# Reading a nanobody interface on a Lactobacillaceae transposase

How does a binder hold a surface where greasy side chains, charged groups and exposed backbone lie side by side? Covering nonpolar atoms is usually favorable, but each polar group stripped of its water needs a new partner. This site on a transposase from Lactobacillaceae poses that problem to a nanobody (VHH).

Target sequence: MKYDDKLIEEIKKRFTKKKNTLYWVRIAYQRYSKQLNVFFEYAKIGTATHSEQIGRYVESEKERMPELAKRVKTETNVSVELDDFE

Starting nanobody: QVQLVETGGGLVQPGGSLRLSCTASGFTLGNHIMNWVRQAPGKGLEWLSGILGFGDDAYYADSVKGRFTISRDNAKNTLYLQMNSLQPDDTAVYFCAKLRSGGSPAAPQSALEIWGQGTQVTVSS

All structures and shifts in binding here are computed, and none has been checked by experiment. Residues are numbered sequentially along each chain, not by an antibody scheme. Each step changes the working design, the best so far, and is compared with it.

## Around the target's strands and adjoining loop

Step 1. Does L52R leave the binder's affinity intact?

Prediction: No, affinity drops sharply. In CDR2, L52 rests against the target's S79, whereas the arginine variant cannot be placed reliably. A long, charged side chain may fit this spot poorly, and leucine stays.

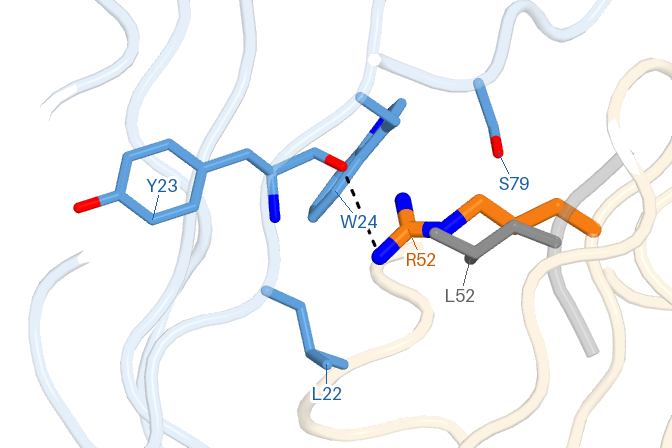
L52R near target L22, Y23, W24 and S79, with the old side chain gray, the new one orange and target residues blue. Each close-up shows one of several predicted models, with close polar atoms joined by dashes; the text counts only contacts that most of the models share.

Step 2. Does I33R bring stronger binding than the working design has?

Prediction: No, binding weakens, so isoleucine stays. I33 of CDR1 lies against target E81. Arginine could in principle pair with that acid, but no dependable structure emerges. Its bulk may outweigh any attraction.

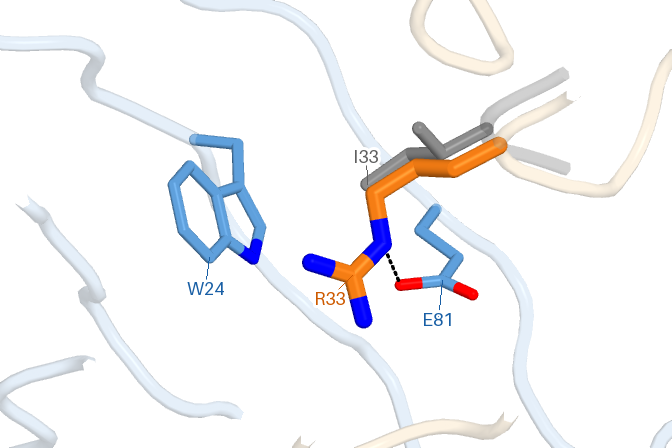
I33R with target W24 and E81.

Step 3. Is the L52Q variant a worse binder than the working design?

Prediction: Yes, worse, and it is set aside. Its placement is uncertain, leaving the fate of the contact with target S79 unknown. Glutamine is neutral, so charge alone seems not to explain the preference for leucine.

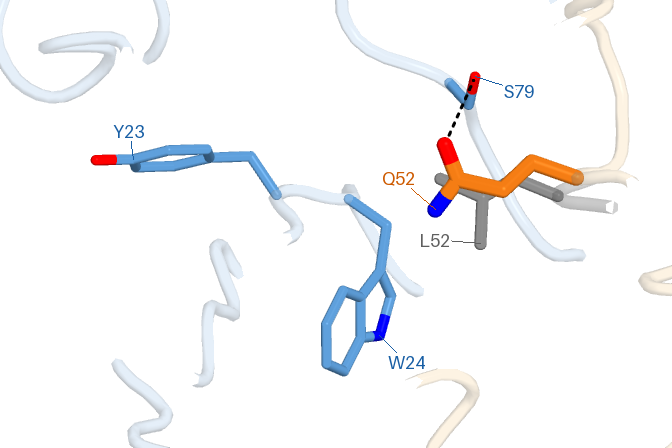
L52Q with target Y23, W24 and S79.

Step 4. Does A106S preserve affinity?

Prediction: No, affinity falls steeply, and alanine remains. A106 in CDR3 nestles against target A43 and I45, and its backbone hydrogen-bonds to that of G46. Serine adds only a hydroxyl, and no reliable structure explains its cost.

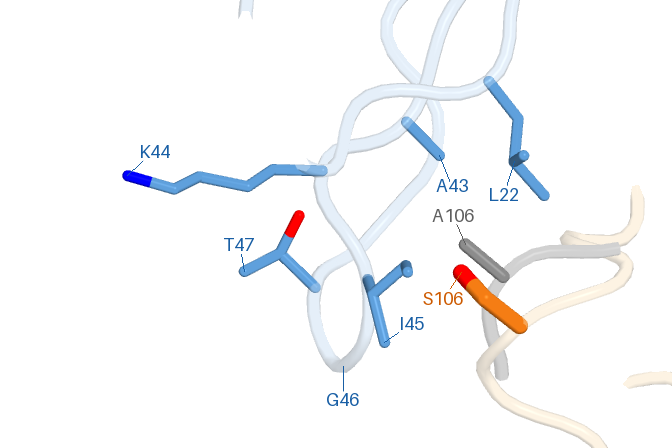
A106S with target A43, I45 and G46.

Step 5. Does G55Q strengthen binding?

Prediction: No, binding weakens. G55 of CDR2 only grazes target K73 and S79, and the glutamine variant finds no convincing position. Glycine is retained; its small size or backbone freedom may suit this loop.

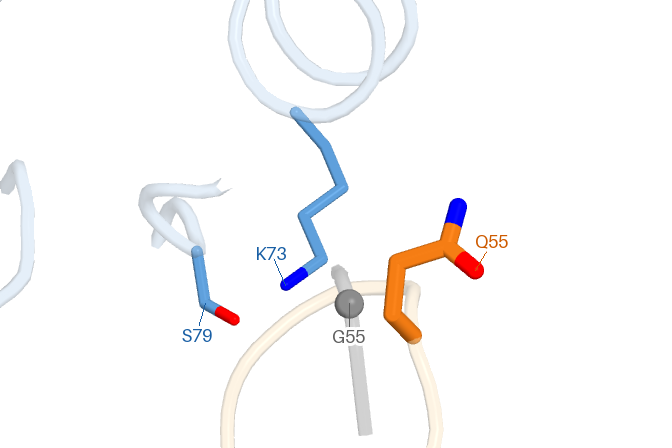
G55Q with target K73 and S79.

## CDR1, CDR3 and the target's acidic tail

Step 6. Does the N31Y variant bind worse than the working design?

Prediction: No, it binds far better and becomes the working design. N31 in CDR1 touches target L82 and shares a backbone hydrogen bond with it. Tyrosine keeps these and also reaches target P66, F85 and E86, so its ring probably helps by covering more nonpolar surface. Nearby, binder T28 gains a side-chain hydrogen bond to E86, while binder F27 and H32 lose their hold on it.

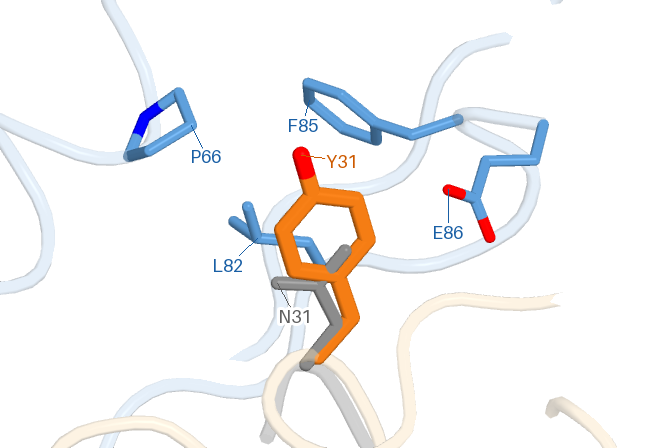
N31Y with target P66, L82, F85 and E86.

Step 7. Is affinity intact after S104G?

Prediction: No, affinity drops, so serine stays. S104 in CDR3 hydrogen-bonds to the backbone of target T47 and touches A48. Glycine instead offers a backbone bond to target T49, and binder A107 loses contact with target G46. Lost packing and a floppier loop may both contribute.

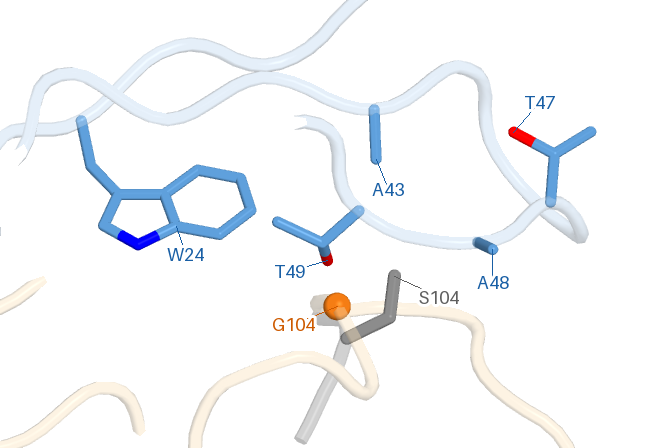
S104G with target T47, A48 and T49.

Step 8. Does S101D produce tighter binding?

Prediction: No, binding weakens, and the change is dropped. S101 of CDR3 hydrogen-bonds to target D83. Aspartate touches D83 and bonds to the backbone of target D84, but brings negative charge close to these acids and to E81. Repulsion is the likely cost. Binder S104 also loses its bond to target T47.

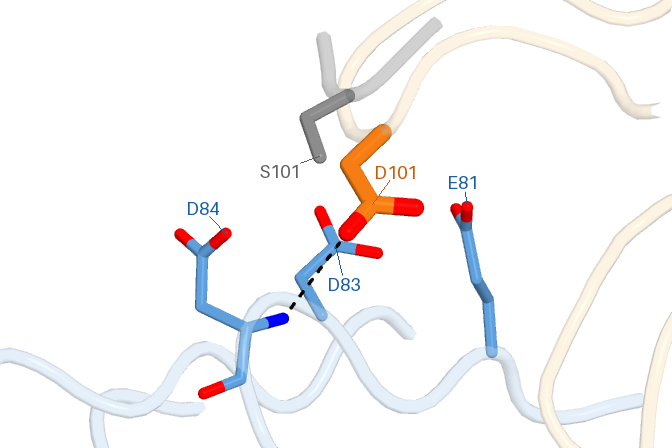
S101D with target E81, D83 and D84.

Step 9. With Y31 now in the binder, is the A106S variant worse at binding than the working design?

Prediction: No, they are comparable, and alanine is kept. Serine preserves the contact with target I45 and the backbone bond to G46, trading contact with A43 for a hydrogen bond to the T47 backbone. Since this change is very costly in step 4, Y31 may anchor the complex enough to tolerate it.

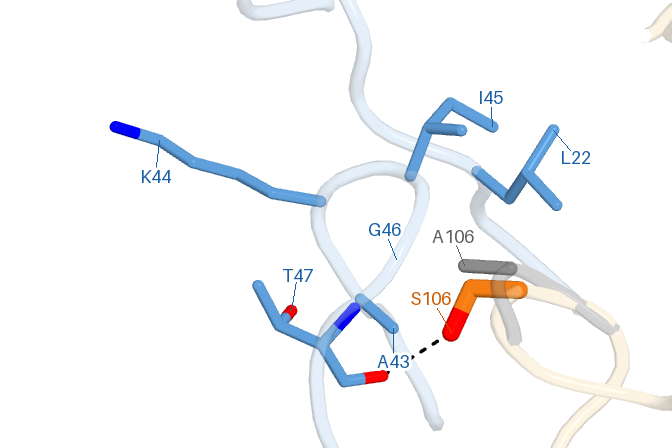
A106S with target A43, I45, G46 and T47.

Step 10. Does T28A leave affinity intact?

Prediction: No, affinity falls, so threonine remains. This CDR1 residue bonds to target E86 through both backbone and side chain, and alanine keeps only the backbone bond. Binder H32 regains its bond to E86, apparently without making up for the hydroxyl.

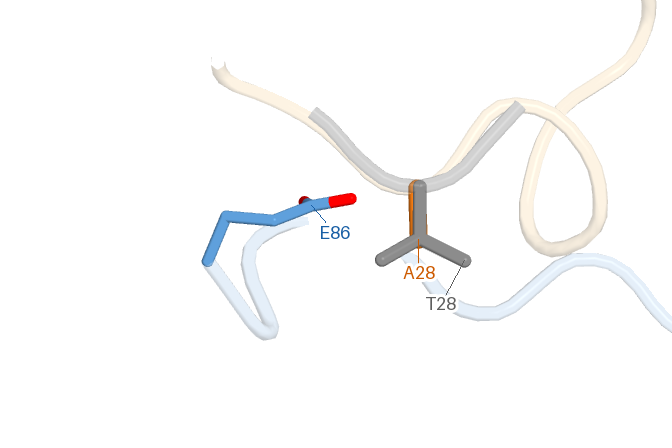
T28A with target E86.

Step 11. Does P105G bring about stronger binding?

Prediction: No, binding weakens greatly, and proline stays. P105 in CDR3 sits against target L22 and W24; with glycine, no trustworthy arrangement emerges. Removing the ring plausibly sacrifices both nonpolar contact and loop rigidity.

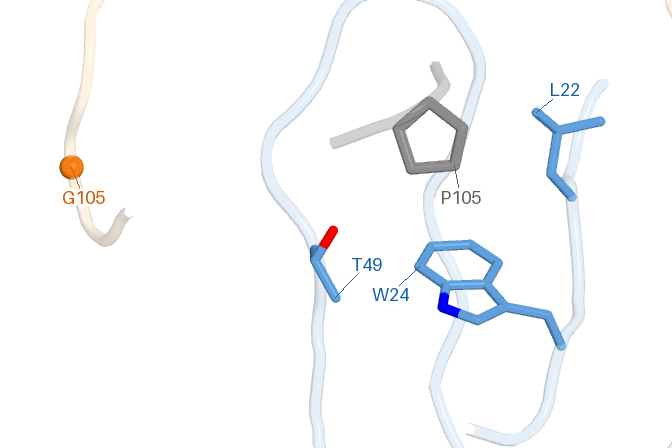
P105G, laid onto the earlier design's pose, with target L22, W24 and T49.

Step 12. Is the F27K variant a poorer binder than the working design?

Prediction: Yes, poorer, so phenylalanine is kept. Either residue at this CDR1 position merely brushes target E86. Elsewhere, binder L52 gains contact with target L22, and binder S104 loses its bond to target T47. These contacts do not clearly explain the result.

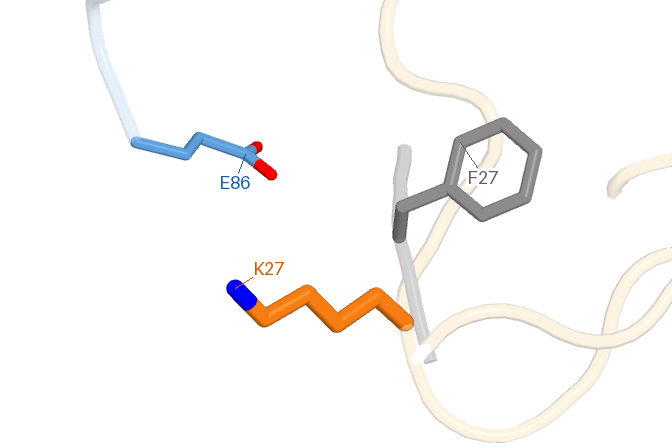
F27K with target E86, the old binder laid onto the new pose.

## CDR2 and the facing strand

Step 13. Does affinity hold up under G55D?

Prediction: No, it drops sharply, and glycine stays. Where glycine only skims the surface, aspartate presses against target K73. Neighboring binder F54, however, loses its backbone bonds to target S79 and V80 and its packing against V80. Together with G55Q, this suggests that a side chain here disturbs the loop, even when an opposite charge is close.

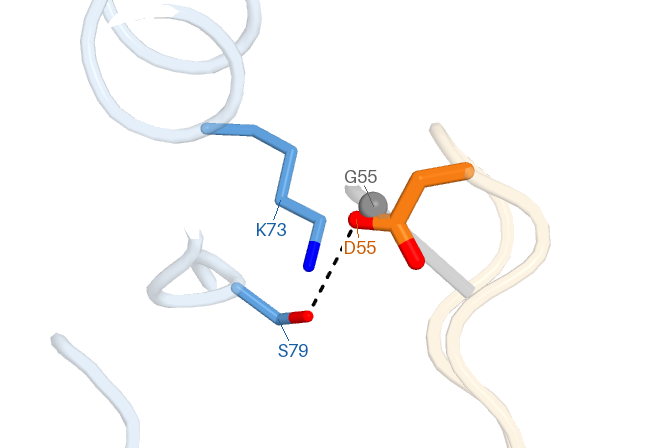
G55D with target K73 and S79.

Step 14. Does L52H give stronger binding than the working design?

Prediction: No, binding weakens, so leucine remains. Histidine keeps the contact with target S79, reaches W24 and hydrogen-bonds to E81. The added contacts may not repay the cost of burying a polar group, a reading that also fits arginine and glutamine here.

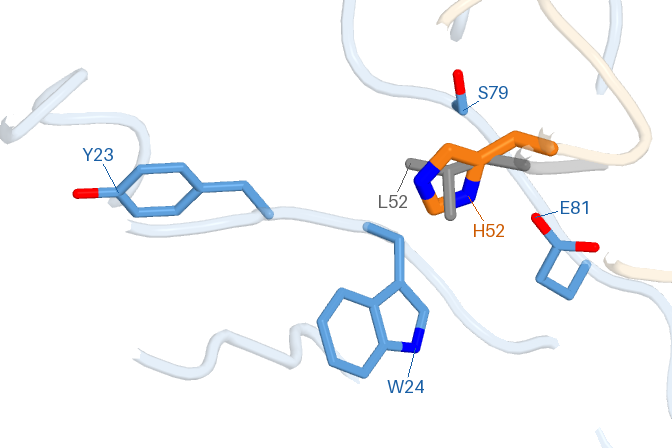
L52H with target W24, S79 and E81.

## The bases of CDR3 and CDR1

Step 15. Is the E113G variant worse at binding than the working design?

Prediction: No, it is better, and the change is carried forward. Neither residue at this CDR3 position makes lasting contact with the target, so the effect is probably indirect, through loop shape. Binder S101 gains a hydrogen bond to target D84, and the backbone of binder G102 bonds to target D83. In exchange, binder S104, A106 and A107 lose contacts with target T47, I45 and G46, respectively.

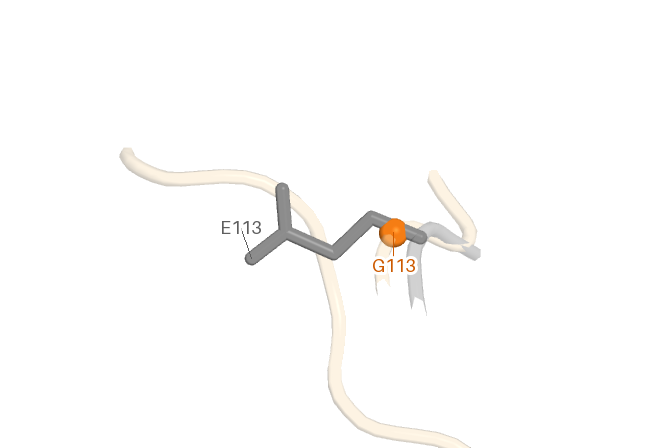
E113G, with no target residue close enough to be drawn.

Step 16. Does I33T leave affinity where it is?

Prediction: No, affinity rises, and the change is kept. Isoleucine simply leans on target E81, while threonine hydrogen-bonds to it through side chain and backbone. A small hydroxyl-bearing residue likely suits this acid better than isoleucine or bulky arginine does.

The other loops adjust too. Binder G53 and G103 gain backbone bonds to target S79 and R26, respectively, and binder A106 meets target W24. Binder F54 gives up its backbone bonds to target S79 and V80, and binder Y31 leaves target F85.

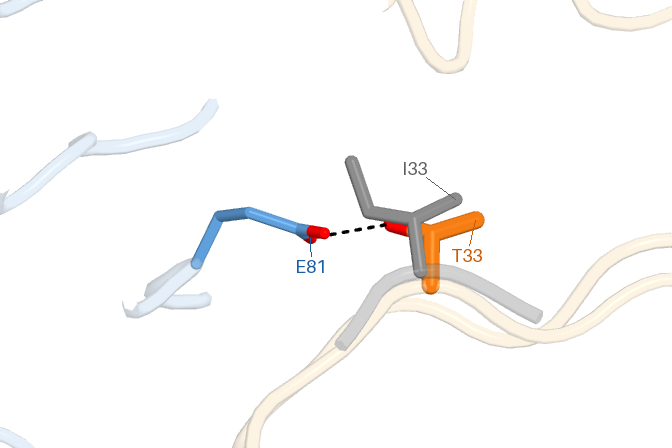
I33T with target E81.

## The whole interface

The best design carries N31Y+I33T+E113G. It is predicted to bind far better than the start, with a confidently modelled interface.

Final sequence: QVQLVETGGGLVQPGGSLRLSCTASGFTLGYHTMNWVRQAPGKGLEWLSGILGFGDDAYYADSVKGRFTISRDNAKNTLYLQMNSLQPDDTAVYFCAKLRSGGSPAAPQSALGIWGQGTQVTVSS

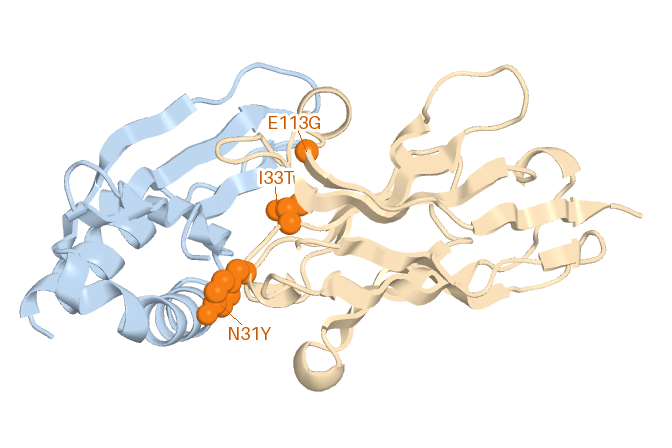
The final complex, target pale blue and binder pale orange, with the side chains changed by N31Y+I33T+E113G as orange spheres.

## What this target wants

The predictions favor aromatic rings at binder positions 31 and 54, covering the target patch around P66 and L82. They also favor leucine at 52 against target S79, and proline at 105 against target W24. Alanine is the safer choice at 106, since tolerance of serine depends on the rest of the binder.

Along the target's acidic stretch, they favor small, neutral hydrogen-bonding residues: binder T33, S101 and T28 face target E81, D84 and E86, respectively. Serine is also preferred to glycine at 104. Binder D57 forms a modelled salt bridge with target K73, although neither it nor F54 is varied here.

Residues with little direct contact count as well, with glycine favored at binder positions 55 and 113 and phenylalanine at 27. The predictions argue against negative charge at 101, arginine at 33, polar replacements at 52, added side chains at 55 and glycine at 105.